Fitting an antibody to a basic surface of RanBP2

The site on the human E3 SUMO-protein ligase RanBP2 is crowded with lysines and arginines, spread across strands and loops with a few acidic residues among them. These long side chains offer both a charged tip and a greasy stem, so an antibody must settle where to pair charges and where to cover surface. All structures and binding effects here are computational predictions, with no experiment behind them.

The target sequence is: GPGSHFEPVVQMPEKVELVTGEEDEKVLYSQRVKLFRFDAEVSQWKERGLGNLKILKNEVNGKLRMLMRREQVLKVCANHWITTTMNLKPLSGSDRAWMWLASDFSDGDAKLEQLAAKFKTPELAEEFKQKFEECQRLLLD

The starting antibody Fv is: VH: QVQLVQSGAEVKKPGASVKVSCKASGYTFTSSYISWVRQAPGQGLEWMGVIYGDGDTEYAQKLQGRVTMTTDTSTSTAYMELRSLRSDDTAVYYCARNESSAMDVWGQGTTVTVSS VL: DIQMTQSPSSLSASVGDRVTITCRASEDVDNDLSWYQQKPGKAPKLLIYAASNLQTGVPSRFSGSGSGTDFTLTISSLQPEDFATYYCQQDWGPYTFGQGTKLEIK

Computed backbone of the complex, before any changes:
């Protein structure tokens, strides 16, 4: 029938790789989280997405950043440097969530945002805190 | 005050598509998200997906590839299109506003009947 | 996906009764659980969010409790308008609902 020159799209090209800017970065941490951003206009935490929150080290300049993409569409929903002055605070009402301030550029230009991540378990949240603090110590070296 | 008003009932044949609209009023449309939930006759609620204020979507795995959710911010309207309809897609389709992941305001529902 | 199991599937009760409906998640969802009421021919209505917070406009006879995997909706003194179907919903991962609990007049 006419469908024989009608190729199904049998495969996505295996090597159509998005250039994400992560290509020269080492992944030091990756964990699936639910990300929130505080909306000051309504004084509420608003969900930004579900996906892997990564800590990435640039091997050329040594800088560390947090990066998260929404898992289905891969849009960046958190993207900011880790600095030695950042501080993780518990998010009220949960034993497995952290909040922090960052100059985030996931939407383009850097904006000061209050971000929070909720982890599947309290143990996973503690592991993040330990890794984050380890990364801060790396920046001091 | 906050309202979601949906388009009217639809009757479709298997293989067709349906596009349901959901007009929001009474709040800043882009500050919240819209979920779509359906309910087959005599059955429970089934979440279909969400569209975020920035236009990104997350779909239920069962519906991946058959559903598209969009918004028009200039008219404060969300849309859900379901393609390749089957008889088991017969249901009432709801839109609902997500406020911190809870669905606090619901549209009145749109009945979609798929029959040969 | 996280499975939500409600108990009982149905129950009969009289006006004035205290009613308890339970919901169990197949994995820990922290306090990411909501309860909805649905009357025949109507859209669902949010009652409780974040496991225990009463939505604005919902009568105080409704309350929610629990965390992790086990959750309870309680109606302290049943009123005629409370005969409906009740659904729980987790919102940690891809949202899923319980199968519903139908509350009928005895």
């Amino acid at each position: 029938g006419p469908g024989s020159h009608f190729e199904p799209v049998v495969q996505m090209p295996e090597k159509v790789e998005l250039v994400t800017g992560e290509e020269d970065e080492k992944v030091l941490y990756s964990q699936r989280v639910k990300l929130f951003r505080f909306d000051a206009e309504v004084s509420q935490w608003k969900e930004r997405g579900l996906g892997n929150l990564k800590i990435l080290k640039n091997e050329v300049n040594g800088k560390l950043r947090m990066l998260m993409r929404r898992e289905q569409v891969l849009k960046v929903c958190a993207n900011h440097w880790i600095t030695t002055t950042m501080n993780l605070k518990p998010l009220s009402g949960s034993d497995r969530a952290w909040m922090w301030l960052a100059s985030d550029f996931s939407d383009g230009d850097a904006k000061l945002e209050q971000l929070a991540a909720k982890f599947k378990t309290p143990e996973l949240a503690e592991e993040f805190k330990q890794k984050f603090e380890e990364c801060q110590r790396l920046l001091l070296d | 005050q906050v309202q979601l008003v949906q388009s009217g009932a639809e009757v479709k044949k298997p293989g067709a598509s349906v596009k349901v609209s959901c007009k929001a009023s009474g709040y800043t449309f882009t500050s919240s998200y819209i979920s779509w939930v359906r309910q087959a006759p005599g059955q429970g609620l089934e979440w279909m997906g969400v569209i975020y204020g920035d236009g990104d979507t997350e779909y239920a795995q069962k519906l991946q590839g058959r559903v598209t959710m969009t918004t028009d911010t200039s008219t404060s309207t969300a849309y859900m299109e379901l393609r390749s309809l089957r008889s088991d897609d017969t249901a009432v389709y709801y839109c609902a506003r997500n406020e911190s992941s809870a669905m606090d305001v619901w549209g009145q529902g749109t009945t979609v009947t798929v029959s040969s | 996906d996280i499975q939500m199991t409600q108990s009982p599937s149905s129950l009969s009760a009289s006006v004035g009764d205290r009613v308890t409906i339970t919901c169990r998640a197949s994995e820990d969802v922290d306090n990411d659980l909501s309860w909805y009421q649905q009357k025949p021919g109507k859209a669902p209505k949010l009652l409780i969010y974040a496991a225990s917070n009463l939505q604005t406009g919902v009568p105080s006879r409704f309350s929610g409790s629990g965390s992790g995997t086990d959750f309870t909706l309680t109606i302290s003194s049943l009123q005629p308008e409370d005969f409906a179907t009740y659904y729980c919903q987790q919102d940690w991962g891809p949202y899923t609902f319980g199968q519903g609990t139908k509350l009928e007049i005895k």

Numbering is sequential along each chain and follows no antibody scheme. At the outset, heavy-chain CDR-H2 faces the target loop from Arg70 to Lys75, CDR-H3 meets target Lys46 and Glu47, and the light-chain loops engage target Lys34, Arg96, Lys118 and Lys120.

The first trial is heavy-chain S31K + light-chain V29I. Ser31, in CDR-H1, hydrogen bonds through its backbone to target Lys46, while Val29, in CDR-L1, has no lasting target contact. The pair is predicted to be neutral. Lys31 keeps the backbone bond and adds salt bridges to target Asp39 and Glu41, Ile29 stays unengaged, and light-chain Tyr95 loses its hydrogen bond to target Glu47. The new charge pairs may be too exposed to solvent to repay much. The starting design stays.

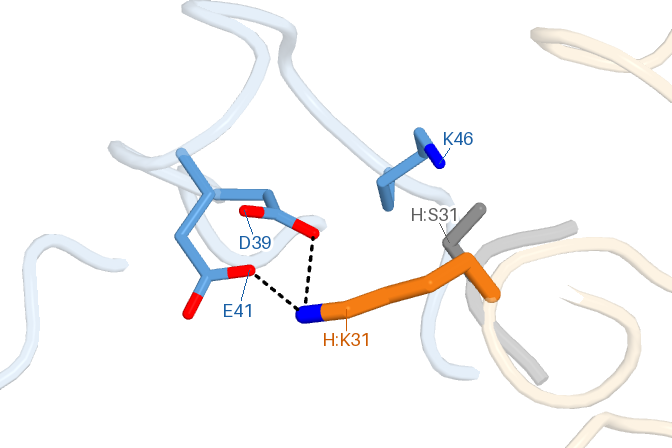
Heavy-chain S31K, with the old side chain in gray, the new one in orange, and target Asp39, Glu41 and Lys46 in blue. Dashes in these pictures mark polar contacts in a single prediction; the discussion ignores those that don't recur across predictions.

Heavy-chain Y52N alters a CDR-H2 tyrosine that lies against target Arg70. Predicted binding is much weaker, and the variant cannot be placed reliably on the target. An aromatic ring gives arginine a broad face to rest on, which the small amide presumably cannot replace.

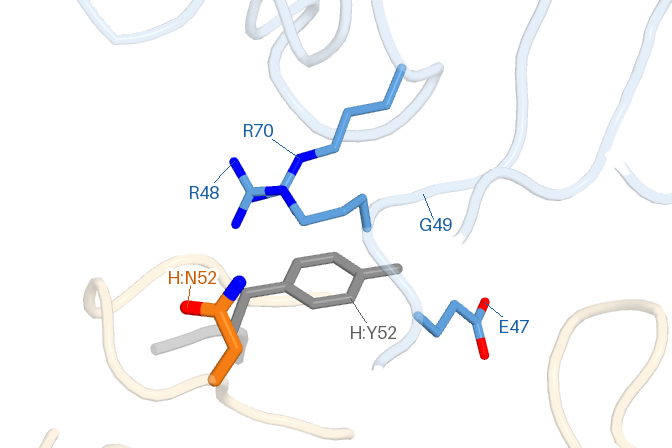
Heavy-chain Y52N with target Glu47, Arg48, Gly49 and Arg70.

Next comes heavy-chain Y52K + light-chain D30N. Tyr52 again starts against target Arg70. Asp30, in CDR-L1, forms salt bridges with target Arg96 and Lys118 and a hydrogen bond with Ser94, though it sits near the like charge of Asp95. The combination is predicted to be strongly deleterious, and no dependable binding geometry emerges. Trading a ring for a positive charge beside Arg70 is a plausible cause, but the two edits cannot be separated.

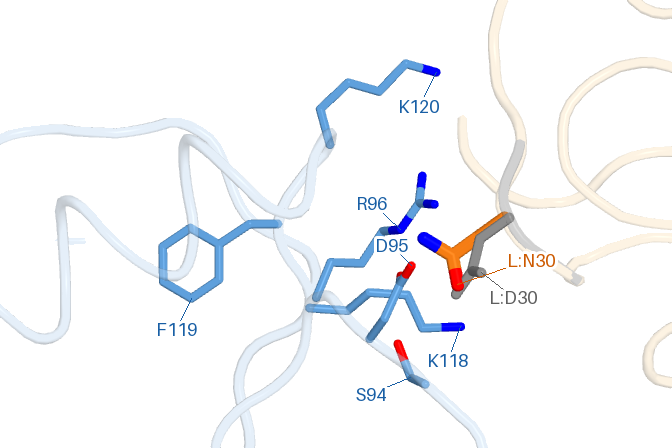
Light-chain D30N, overlaid on the earlier design's pose, with target Ser94, Asp95, Arg96 and Lys118 to Lys120.

Heavy-chain S100T + light-chain G93L changes both CDR3 loops. Ser100 only grazes target Gln44 and Trp45, and Gly93 is similarly marginal at target Lys34 and Leu50. These edits are expected to enhance affinity, and both are carried forward. Thr100 remains peripheral, whereas Leu93 rests against target Leu50 and makes a backbone hydrogen bond to Arg32. Light-chain Asp30 settles against target Lys118, while light-chain Asp28 and Tyr95 lose hydrogen bonds. The new hydrophobic contact is an attractive explanation, although neither edit is tested alone.

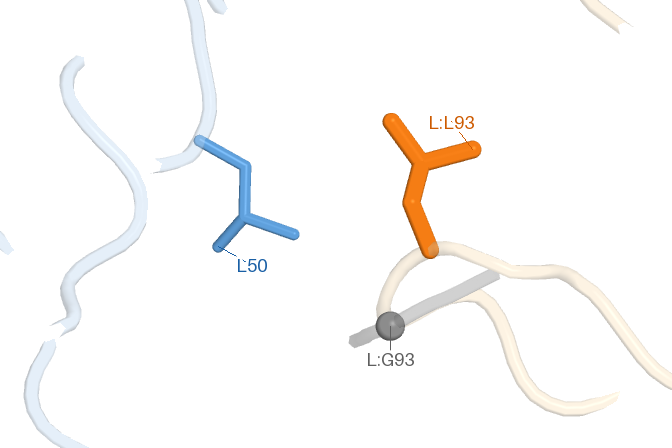
Light-chain G93L with target Leu50.

Heavy-chain S101L + light-chain L93Y revisits those loops. Ser101 hydrogen bonds to target Glu47, and Leu93 has the contacts with Leu50 and Arg32 just described. The pair is predicted to destabilize the complex severely, leaving its arrangement uncertain. Leucine cannot offer Glu47 a hydroxyl, and tyrosine may be too bulky beside Leu50; either or both could be responsible.

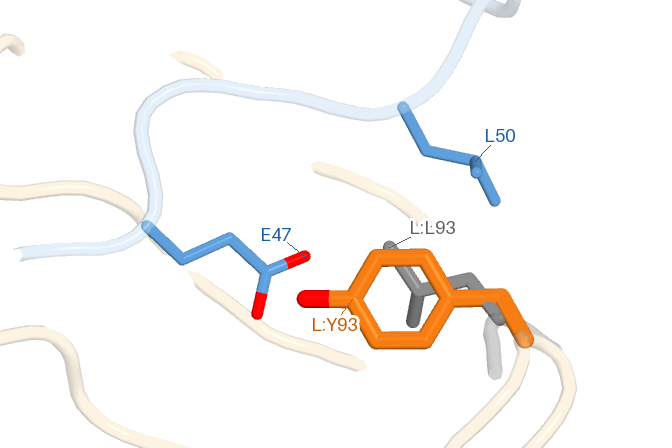
Light-chain L93Y with target Glu47 and Leu50.

Heavy-chain Y59R replaces a CDR-H2 residue that reaches target Gln72 through a backbone hydrogen bond. Predicted binding is essentially unchanged, and the edit is not retained. Arg59 makes the same bond, and light-chain Glu27 gains contact with target Lys120. A main-chain interaction probably cares little which side chain is attached.

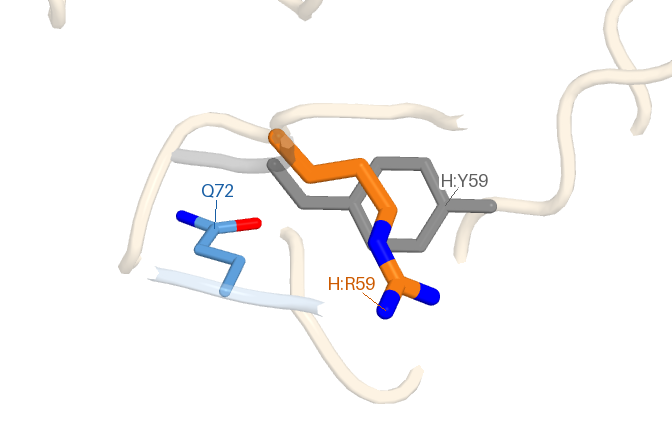
Heavy-chain Y59R with target Gln72.

Light-chain L93P changes the leucine that covers target Leu50 and bonds to Arg32. The variant is inferior by the score to the best design so far. Proline touches target Lys34 and Leu50, but the bond to Arg32 disappears, as does a salt bridge from light-chain Asp91 to Lys34. Hydrogen bonds gained elsewhere in the light chain do not appear to compensate. Proline lacks an amide hydrogen and restricts the backbone, which may be what this loop cannot accommodate.

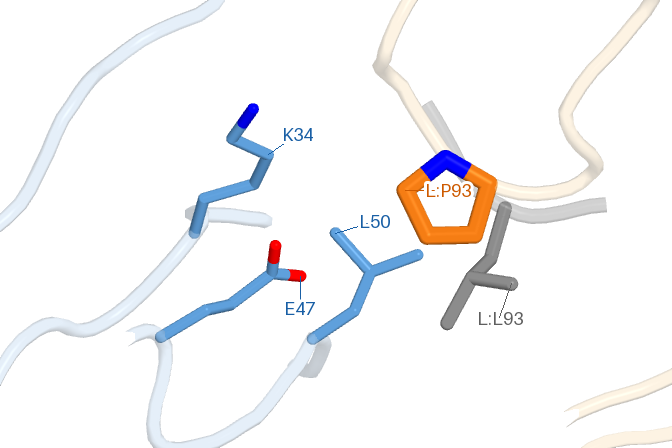
Light-chain L93P with target Lys34, Glu47 and Leu50.

In heavy-chain D56E + light-chain V29P, the CDR-H2 aspartate starts out salt-bridged to target Arg70 and nestled against Val73 and Lys75, while Val29 just brushes target Lys120. The pair is expected to reduce affinity sharply, and the modelled complex is too uncertain to read. Glutamate might overshoot a close fit, or proline might distort CDR-L1.

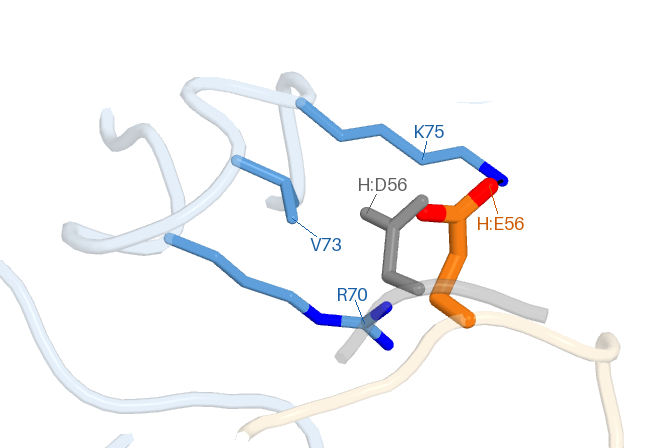
Heavy-chain D56E with target Arg70, Val73 and Lys75.

Light-chain D30A removes the carboxylate that pairs with target Arg96 and Lys118 near Asp95. The edit is predicted to be neutral and is set aside. Alanine still touches Arg96, but both salt bridges go, along with the contact between light-chain Trp92 and target Lys118. Relief of the repulsion from Asp95 may offset these losses, especially as light-chain Asp28 and Asp32 can serve the same basic residues.

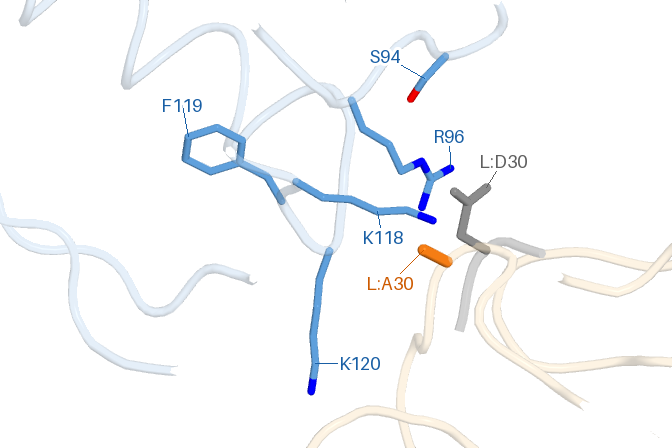
Light-chain D30A with target Ser94, Arg96 and Lys118 to Lys120.

Heavy-chain Y52D puts an acid in place of the ring lying against target Arg70. Predicted binding is weaker. Asp52 does form a salt bridge with Arg70, but heavy-chain Asp54 loses its own, and heavy-chain Tyr59 loses its bond to target Gln72. The arginine seems merely to change partners while giving up its aromatic cover. The charge may still explain why aspartate fares less badly than asparagine.

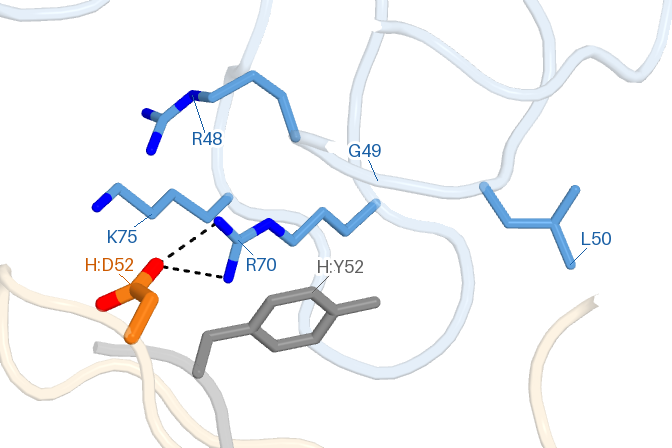
Heavy-chain Y52D with target Arg48, Gly49, Leu50, Arg70 and Lys75.

Heavy-chain D56L swaps the aspartate that contacts target Arg70, Val73 and Lys75 for a hydrophobic residue of similar shape. It is predicted to be highly deleterious. Leucine still leans on Arg70 and Lys75, but the salt bridge and the Val73 contact are gone, and the antibody shifts on the target. This carboxylate appears to help hold CDR-H2 in register.

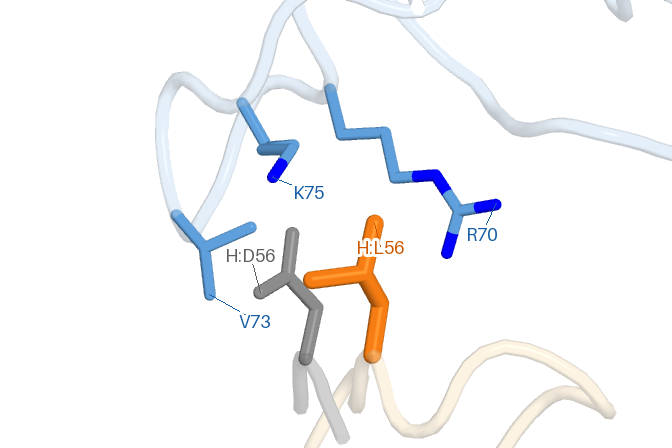
Heavy-chain D56L with target Arg70, Val73 and Lys75.

Heavy-chain Y52W exchanges the ring against target Arg70 for an indole. The edit is predicted to stabilize the complex and joins the best design so far. Trp52 keeps the Arg70 contact and extends over the target strand at Glu47, Arg48 and Gly49. Glycine leaves that strand open to a flat group, and the larger ring probably buries surface that tyrosine and the polar replacements leave uncovered.

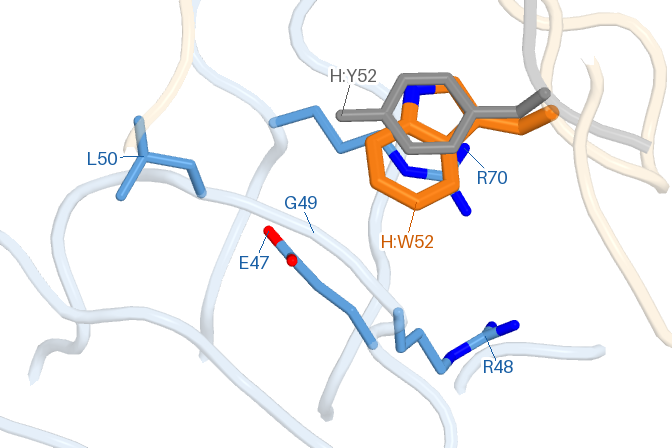
Heavy-chain Y52W with target Glu47 to Leu50 and Arg70.

Heavy-chain W52Q + light-chain D30E alters both that tryptophan, which spans the target strand and Arg70, and the aspartate paired with target Arg96 and Lys118. Predicted binding is far weaker, with no trustworthy placement of the antibody. Loss of the ring is the likelier cause, given the other results at heavy-chain position 52, though a contribution from Glu30 cannot be excluded.

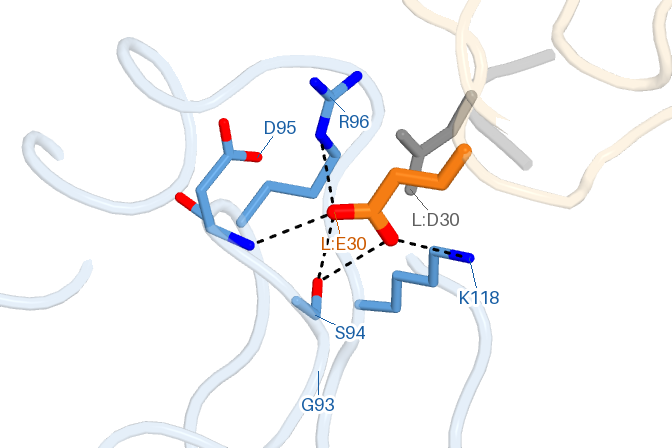
Light-chain D30E with target Gly93 to Arg96 and Lys118.

Light-chain V29Q replaces the valine that makes only glancing contact with target Lys120. It is expected to enhance affinity and is kept. Gln29 hydrogen bonds to Lys120, suggesting that this position rewards reach and a polar tip, a combination that valine and isoleucine lack.

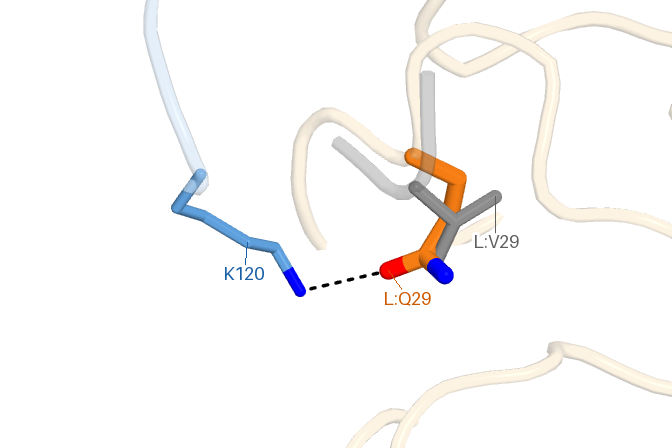
Light-chain V29Q with target Lys120.

Heavy-chain E99A truncates a CDR-H3 glutamate that lies along target Lys46, forms a salt bridge with it, and shares a main-chain hydrogen bond with target Glu47. The edit is predicted to destabilize the complex greatly. Alanine only skims the target from Gln44 to Glu47. Since even the main-chain bond is lost, the glutamate probably holds the loop against this strand.

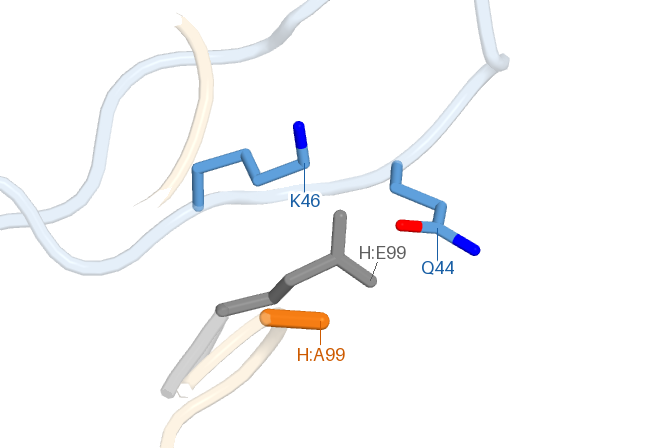
Heavy-chain E99A with target Gln44 and Lys46.

The best design overall carries heavy-chain Y52W + S100T and light-chain V29Q + G93L. Its interface is modelled with confidence, and its predicted binding is much stronger than at the start.

Its sequence is: VH: QVQLVQSGAEVKKPGASVKVSCKASGYTFTSSYISWVRQAPGQGLEWMGVIWGDGDTEYAQKLQGRVTMTTDTSTSTAYMELRSLRSDDTAVYYCARNETSAMDVWGQGTTVTVSS VL: DIQMTQSPSSLSASVGDRVTITCRASEDQDNDLSWYQQKPGKAPKLLIYAASNLQTGVPSRFSGSGSGTDFTLTISSLQPEDFATYYCQQDWLPYTFGQGTKLEIK

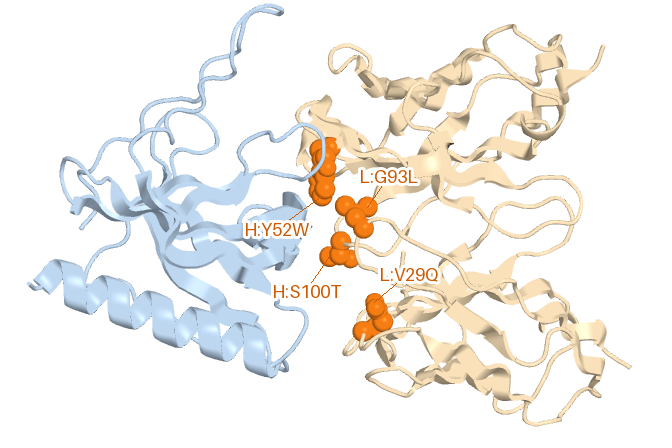
The final complex, with the target in pale blue, the antibody in pale orange, and the side chains that differ from the start as orange spheres.

For this target, the predictions favor a large aromatic at heavy-chain position 52, covering target Arg70 and the strand around Gly49, together with heavy-chain Asp56 for Arg70 and Glu99 for Lys46. In the light chain they favor glutamine at position 29 to reach target Lys120 and, less certainly, leucine at position 93 against target Leu50. Light-chain Trp92 and heavy-chain Ser101 also sit within the modelled interface, though neither is changed alone.

The predictions argue against polar replacements for the heavy-chain ring at position 52, nonpolar replacements for heavy-chain Asp56 or Glu99, and proline at light-chain position 93. Heavy-chain positions 31 and 59 and light-chain position 30 look more tolerant. Despite the basic surface, charge pairing is not uniformly rewarded: some salt bridges seem to anchor whole loops, while others can come and go with little predicted effect.